# Reading a three-helix minibinder against an Arm DNA-binding domain, one replacement at a time

The target is an Arm DNA-binding domain-containing protein from Parabacteroides, and the sequence used here may be only one domain of it. Arm DNA-binding domains are best known from tyrosine recombinases, which cut and rejoin DNA.

Target sequence: MKRQTFNVLFFIRKTRTVKSGETPIMLRITIQGQLAEMQLKRTVKPELWSQAKERCTGKDSKSVEVNRYLESIKLRLYEIHRTLEDENKLINPMEIKRRFLGLDEKHKMFFEVFQEHNDKCRELIGKDYAKVTVSRFDTCLKYFKEMLLKQYHLKDIPMKEINNAIIQDYILTLKLRRK

The binder is a 67-residue minibinder.

Starting design: NLLQPLIDVQAKYMKENGIEFSSKSKKLLKKAIKDGDKMSEEEYEDLVAKFFAAYEEDLDFYEKLRQ

Predicted structure:
Amino acid sequence: MKRQTFNVLFFIRKTRTVKSGETPIMLRITIQGQLAEMQLKRTVKPELWSQAKERCTGKDSKSVEVNRYLESIKLRLYEIHRTLEDENKLINPMEIKRRFLGLDEKHKMFFEVFQEHNDKCRELIGKDYAKVTVSRFDTCLKYFKEMLLKQYHLKDIPMKEINNAIIQDYILTLKLRRK
Amino acid sequence: NLLQPLIDVQAKYMKENGIEFSSKSKKLLKKAIKDGDKMSEEEYEDLVAKFFAAYEEDLDFYEKLRQ
């Protein structure tokens, strides 16, 4: 049983104020005394920044957008930390930073993820899933593969490239099959 | 329903990667999982389409966070 200190800090450096009167927001990742830092893609006017709250204090649309941006970054960093724990990998700030920047990200392919999902469900037939339910999952994967090959000329697609247009095309094929 | 596996796969992917997008996307996902069996096929198809549209917007935002 291990507990690991993992902290995310947002801060500004007033000495880095650019011509616009704003300064970049910085990120610091700390794990058990080790740290990594990076500059984020948002700036703030120093007078609108609260270091105690680690966010903008303004109520204008930019301050609201920046605060949402910071919360999204914090969430992603915790996701990466949790993923590394699940993989039993070495966890340090530089590895979290590297993953956040996407430097060794392998593209997860949609049908590979889908097949893995179905295979896990198949192992649980009689416990968590009925046999007919897993068969329905396999049929969905089959029909999606047929649609993607016929209409997009692709054998697979990265998870991040699944979009609404592709889903709508799949839904249309299901509606046509029901006639 | 042949759309349910898409929701299940997407929900597991988001959970495994710790993805919590907008409250709109989360509400649509939760409704699809919780109430999908009680819906007509057309209602479920509309819900799934709305979810992936909202998810697409959130994904674009997330990718921009990294750039």

Structures and outcomes alike are computed, not measured: each variant is judged by how good its interface looks to a structure prediction model. Whether any of these proteins really binds is unknown.

In the starting model, the binder's helices 1 and 3 do the touching, while helix 2 makes no listed contact. Helix 1 and the loop before it lie on a largely greasy patch of target helices, with L3, P5, L6 and V9 against residues such as F114, F137, C140, F144 and L174. Helix 3 runs along a more mixed surface. Its E41 and E45 face the target's K175 and R178, F52 sits on I162 and I167, and L59 rests on K160. Its far end reaches Y69, S72, R76 and E105.

## The middle of helix 3

The first candidate is F52L/L59K, two replacements on the face of helix 3 that meets the target. The F52L/L59K variant looks like a far worse binder than the best design so far, by prediction. In the starting model, F52 packs against the target's I162 and I167, and L59 lies on K160. With both changed, the model no longer settles on a trustworthy placement, so there are no new contacts to read. A likely reason is that a smaller side chain fills less of the greasy site while a new lysine faces the target's own lysine, but the pair was made together and the blame can't be divided. The starting design stays in place.

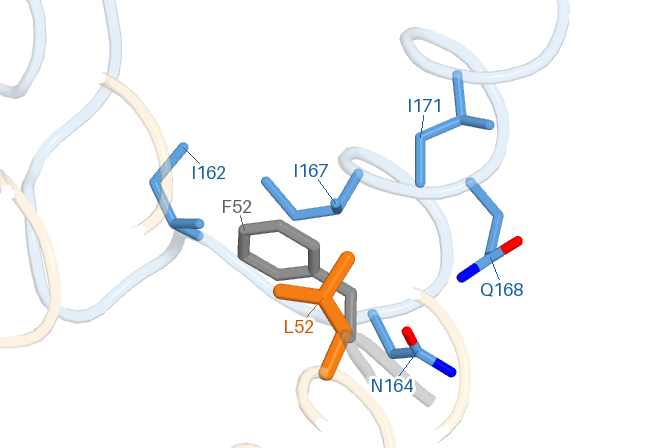
Close-up of F52L, with the old side chain in gray, the new one in orange and the target's I162, N164, I167, Q168 and I171 in blue. Each close-up shows one of several predicted models, with close polar atoms joined by dashes; the description keeps to bonds found in a majority of the models.

A49L is a single replacement one turn before F52 on helix 3. If A49L is made, the binder is predicted to bind the target better. A49 is a small side chain that only grazes the target's N164, Q168 and I171. L49 packs against I167, Q168 and I171, and the binder's backbone at this position now hydrogen-bonds to N164. E41 gives up its packing on R178 along the way. The probable gain is simple size and greasiness, since leucine can cover target surface that alanine leaves open. A49L is carried forward and becomes the best design so far.

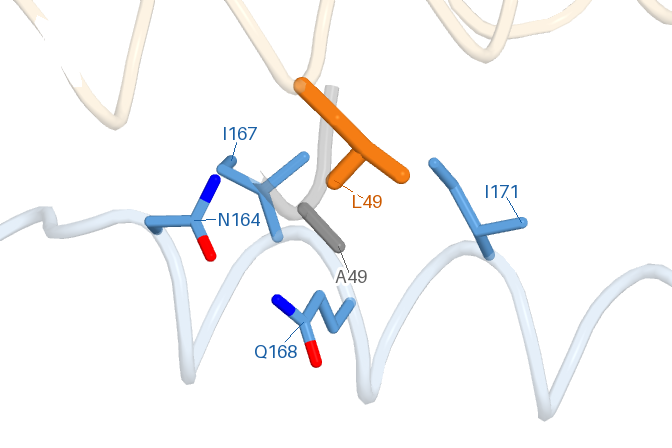
Close-up of A49L beside the target's N164, I167, Q168 and I171.

## Further along helix 3

R66N changes a residue near the binder's C-terminal end. If R66N goes ahead, the best design so far is expected to remain the better binder of the target. In that design, R66 forms a salt bridge with the target's E105, packs on F100 and L101, and hydrogen-bonds to the backbone of F100, though it also sits near the like-charged R76. N66 keeps only faint contact with Y69 and R76, and the neighboring L65 loses its packing on F100. Asparagine is shorter and uncharged, so it probably can't replace what the arginine was doing there. R66 stays.

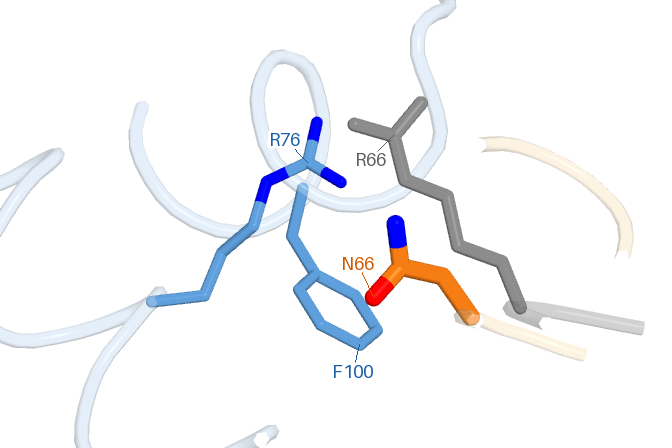
Close-up of R66N near the target's R76 and F100, with the old binder laid onto the new pose.

E56Q swaps a charged side chain for a neutral one of nearly the same size, in the stretch of helix 3 that faces the target's N163. The E56Q variant looks like neither a better nor a worse binder than the best design so far, as modelled. E56 packs on N163, whereas Q56 makes only light contact with K160, I162 and N163. The whole pose shifts a little: on helix 1, D8 now packs on F137, K12 on H117 and Y13 on K108, while Y62 loses R76 and R66 loses L101. Those gains and losses may roughly cancel. E56 is kept.

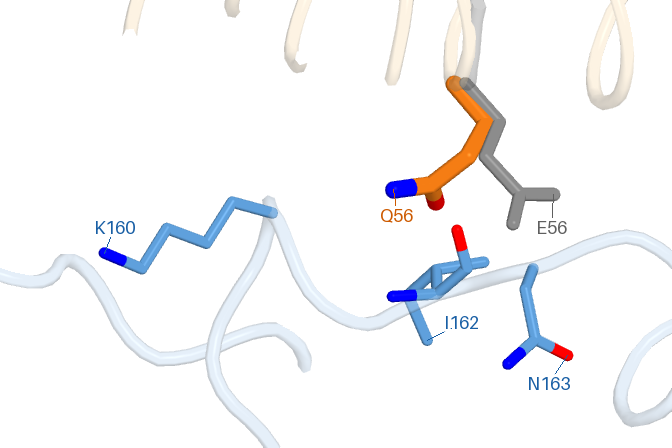
Close-up of E56Q near the target's K160, I162 and N163, with the old binder laid onto the new pose.

## Helix 1 and the loop after it

Q10I puts a greasy side chain in place of a polar one on helix 1. If Q10I is made, the binder is predicted to bind the target equally well. Position 10 lies at the margin of the interface, where Q10 and I10 alike make only slight contact with the target's M159. Elsewhere, Y55 gains a hydrogen bond to the backbone of M159, and R66 loses its salt bridge with E105. With so little target surface in reach, the extra greasiness probably has little to act on. The replacement isn't adopted.

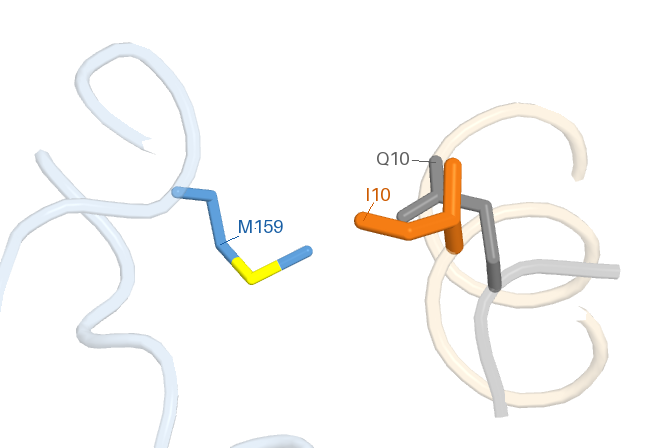
Close-up of Q10I near the target's M159, with the old binder laid onto the new pose.

E20D shortens an acidic side chain in the loop that follows helix 1. If E20D goes ahead, the best design so far should be matched as a binder of the target, according to the model. E20 lies loosely near the target's R76, E79 and T83, and D20 packs on R76. Around it, Y55 gains a hydrogen bond to the backbone of M159 and Y62 trades R76 for L101, while R66 loses its salt bridge with E105. Since the negative charge is preserved, a small difference is unsurprising. E20 remains.

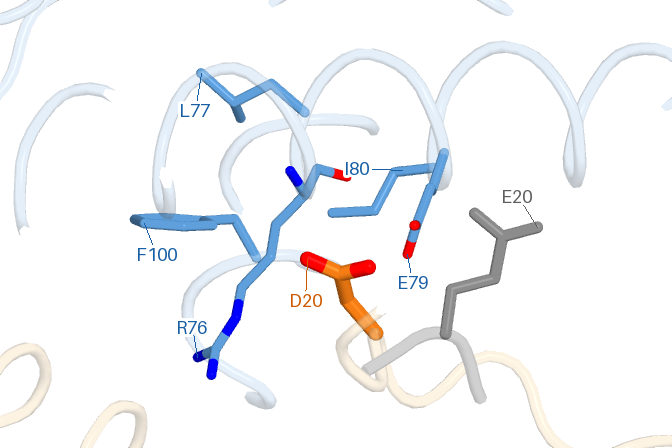
Close-up of E20D near the target's R76, L77, E79, I80 and F100, with the old binder laid onto the new pose.

Q4E/Q10I brings back the isoleucine at position 10 and adds an acidic residue near the start of helix 1. The Q4E/Q10I variant looks like a better binder than the best design so far, again by prediction. Q4 has no steady target contact, while E4 forms a salt bridge with the target's R136. I10 still makes only light contact, now with F110 and M159. Nearby, D8 gains a hydrogen bond to H117 and packing on F137, and K12 packs on H117. Because Q10I alone made no difference on this same design, the gain seems to need Q4E, probably through its charge opposite R136. Q4E was never tried by itself, though, so the two may work together. Both are carried forward.

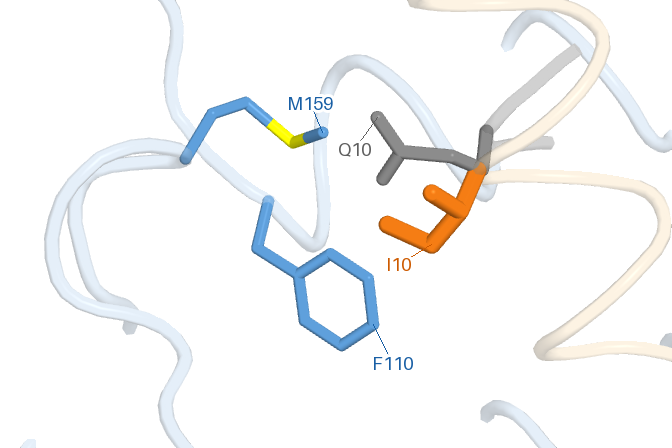
Close-up of Q10I, from the Q4E/Q10I variant, near the target's F110 and M159.

L6R places a long, charged side chain in the middle of helix 1's contact face. If L6R is made, the binder is expected to bind the target far worse. L6 packs among the target's F114, C140, F144 and Y170. With R6, the model finds no placement it trusts, so the contacts that might replace these are unknown. The natural inference is that a positive charge is poorly suited to such a greasy pocket. L6 stays in the best design so far.

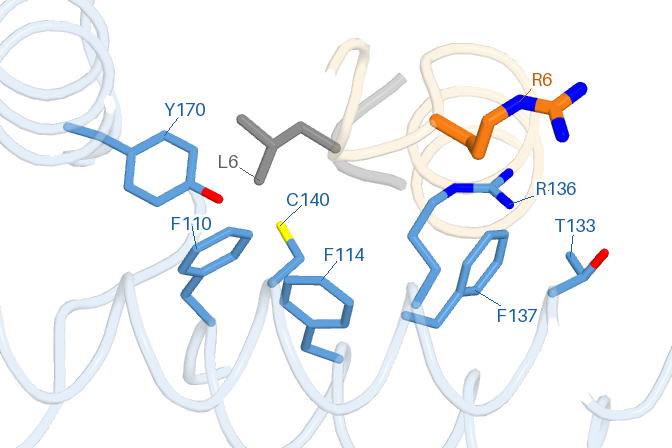
Close-up of L6R near the target's F110, F114, T133, R136, F137, C140 and Y170, with the variant laid onto the earlier design's pose.

## The tail of helix 3

K64E reverses a charge close to the binder's C-terminus. If K64E goes ahead, the best design so far is predicted to be matched as a binder of the target. K64 has no steady target contact. E64 forms a salt bridge with the target's R42 but also comes near the target's E65, which carries the same charge. E20 picks up a hydrogen bond to S72 as well. The attraction to R42 and the repulsion from E65 may offset each other. K64 is retained.

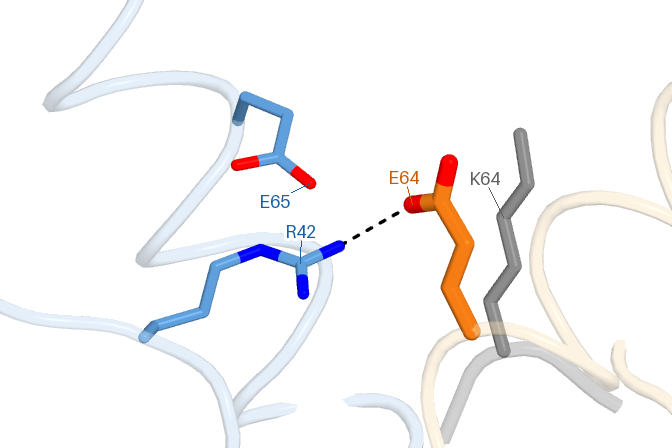
Close-up of K64E near the target's R42 and E65.

L65E is the neighboring replacement, a greasy side chain exchanged for an acidic one. The L65E variant looks, in the model's estimate, like a better binder than the best design so far. L65 packed on the target's Y69, S72 and I73 in the starting model, but in the best design so far it no longer touches the target steadily, and neither does E65. The contacts therefore don't explain the improvement. L65E is carried forward all the same.

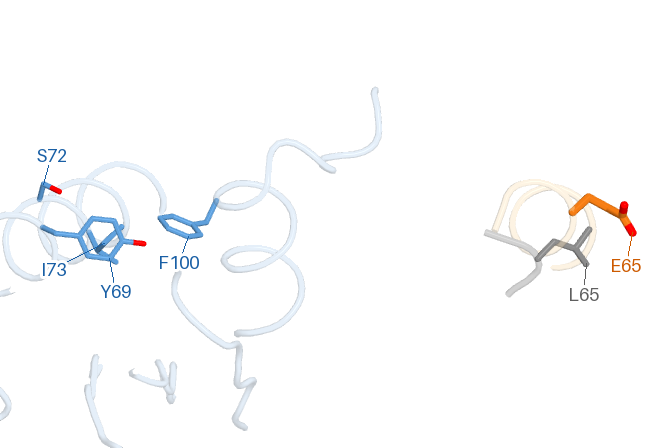
Close-up of L65E, with the target's Y69, S72, I73 and F100 drawn.

## Helix 1 again, with stops on helices 2 and 3

Y13W exchanges one large aromatic side chain for another on helix 1. If Y13W is made, the binder should bind the target equally well, as far as the prediction goes. Y13 packs on the target's K108, V113 and M159. W13 keeps V113 and M159 but gives up K108. Both side chains are broad and aromatic, which probably explains why they look interchangeable here. Y13 is kept.

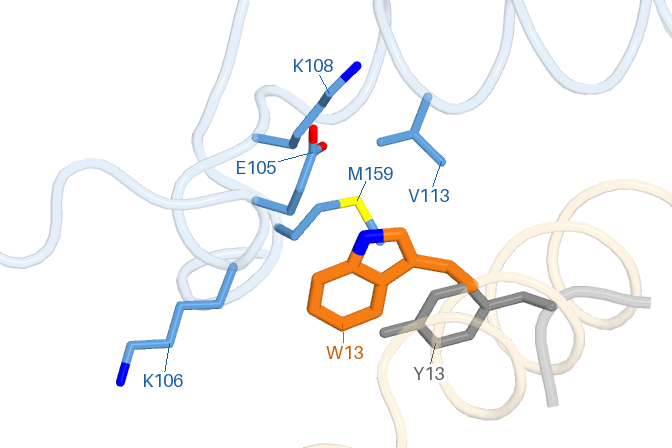
Close-up of Y13W near the target's E105, K106, K108, V113 and M159.

I33V/R66N pairs a slight trim on helix 2 with a second look at position 66. If I33V/R66N goes ahead, the best design so far is expected to be matched as a binder of the target. Neither position has a steady target contact before or after. That includes R66, which held E105 and F100 when R66N was tried earlier but has let go of them in the current model. An arginine that touches nothing probably has little to lose, though the two replacements came together and can't be read separately. Neither is adopted.

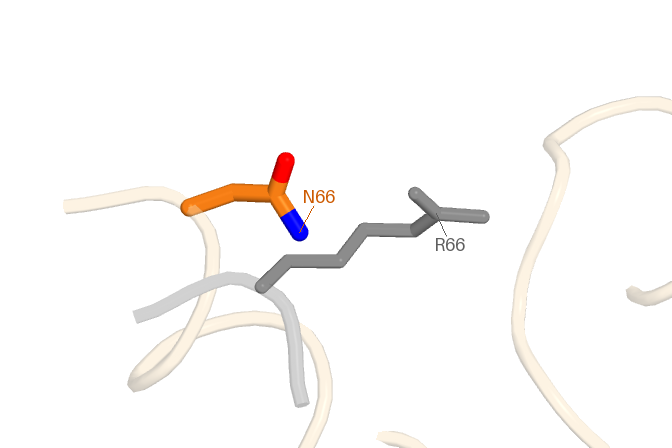
Close-up of R66N, from the I33V/R66N variant, with no target residue close enough to be drawn.

D8V/E56Q removes an acidic side chain from helix 1 and another from helix 3. The D8V/E56Q variant looks like neither a better nor a worse binder than the best design so far, in the prediction. D8 hydrogen-bonds to the target's H117 and packs on F137, and V8 keeps only the packing. E56 packs on N163 and hydrogen-bonds to the backbone of N164, while Q56 still packs on N163 but bonds to the backbone of I162 instead. L6 exchanges F114 for F110, V9 gains F137, and E16 loses its salt bridge with K120. Enough contact probably survives at both positions to hold the balance. D8 and E56 stay.

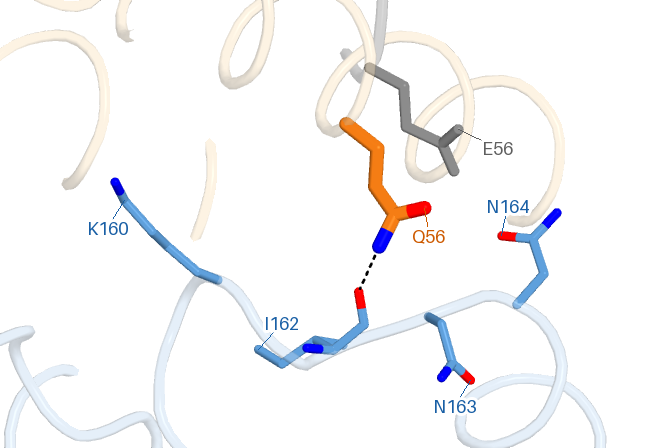
Close-up of E56Q, from the D8V/E56Q variant, near the target's K160, I162, N163 and N164.

D8V then appears without its partner. If D8V is made, the binder is predicted to bind the target equally well. The hydrogen bond to H117 goes again and the packing on F137 remains. L6 again moves from F114 to F110, L2 loses R136, Y13 loses V113, and K12 comes near the like-charged K120. Valine's greasy contact with F137 may make up for the lost polar one. D8 is retained.

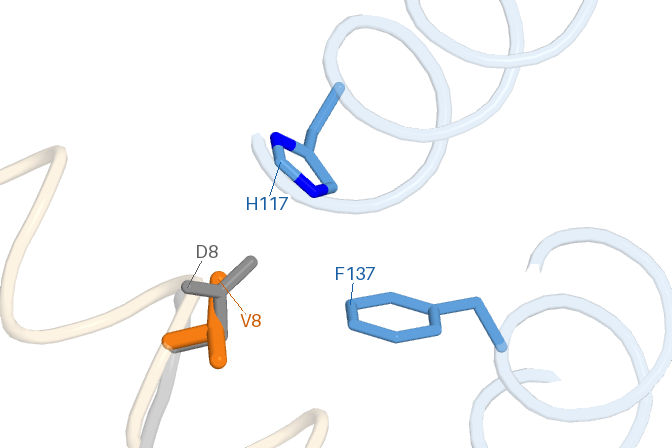
Close-up of D8V near the target's H117 and F137, with the old binder laid onto the new pose.

N1S is a small polar exchange at the binder's very first residue. If N1S goes ahead, the best design so far is predicted to remain the better binder of the target. N1 hydrogen-bonds through its backbone to the target's R136, and S1 does the same, so the listed contacts don't account for the drop. N1 stays.

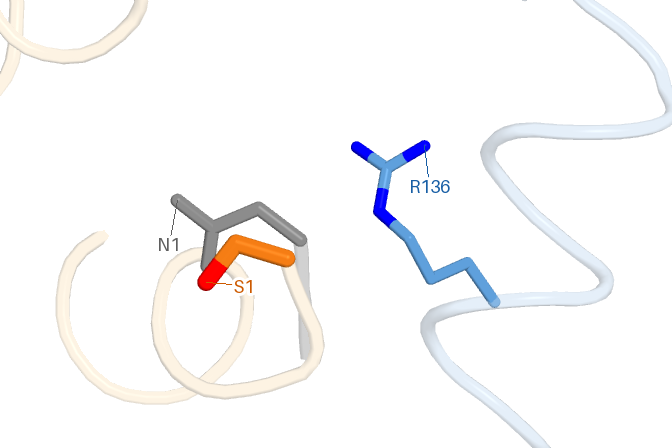
Close-up of N1S near the target's R136, with the old binder laid onto the new pose.

## The assembled interface

The overall best is therefore the starting design with Q4E, Q10I, A49L and L65E. It is predicted to be a far better binder than the start, and its modelled interface is a confident one.

Final design: NLLEPLIDVIAKYMKENGIEFSSKSKKLLKKAIKDGDKMSEEEYEDLVLKFFAAYEEDLDFYEKERQ

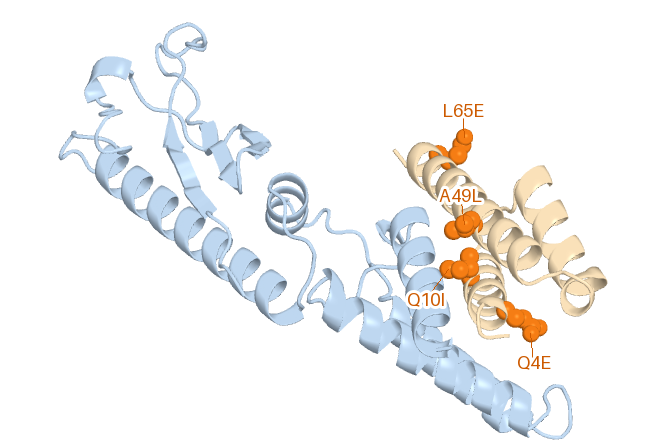
The whole final complex, with the target in pale blue, the binder in pale orange and the side chains that differ from the start shown as orange spheres.

## What this target wants from a binder

The predictions favor a greasy core on helix 1. L6 sits among F114, C140, F144 and Y170, and a charge there is best avoided. L2, L3, P5 and V9 extend the same patch in the model, though none of them was varied. Position 13 appears to want a large aromatic, with tyrosine and tryptophan equally acceptable.

On helix 3, position 49 favors leucine over alanine, reaching I167, Q168 and I171. F52 and L59 are best left greasy, with the caution that they were only changed together.

Around that core, acidic side chains suit the target's basic residues. E4 probably helps by pairing with R136, although its gain came alongside Q10I. E16, E41 and E45 pair with K120, R178 and K175 in the final model, but were not tested. Not every polar contact matters equally: D8 tolerates valine and E56 tolerates glutamine.

The ends call for more caution. R66 seems worth keeping while it holds E105 and F100, and less so once it has let go. Glutamate at 65 and asparagine at 1 are both favored for reasons the contacts don't show, so they are better treated as observations about this design than as general rules.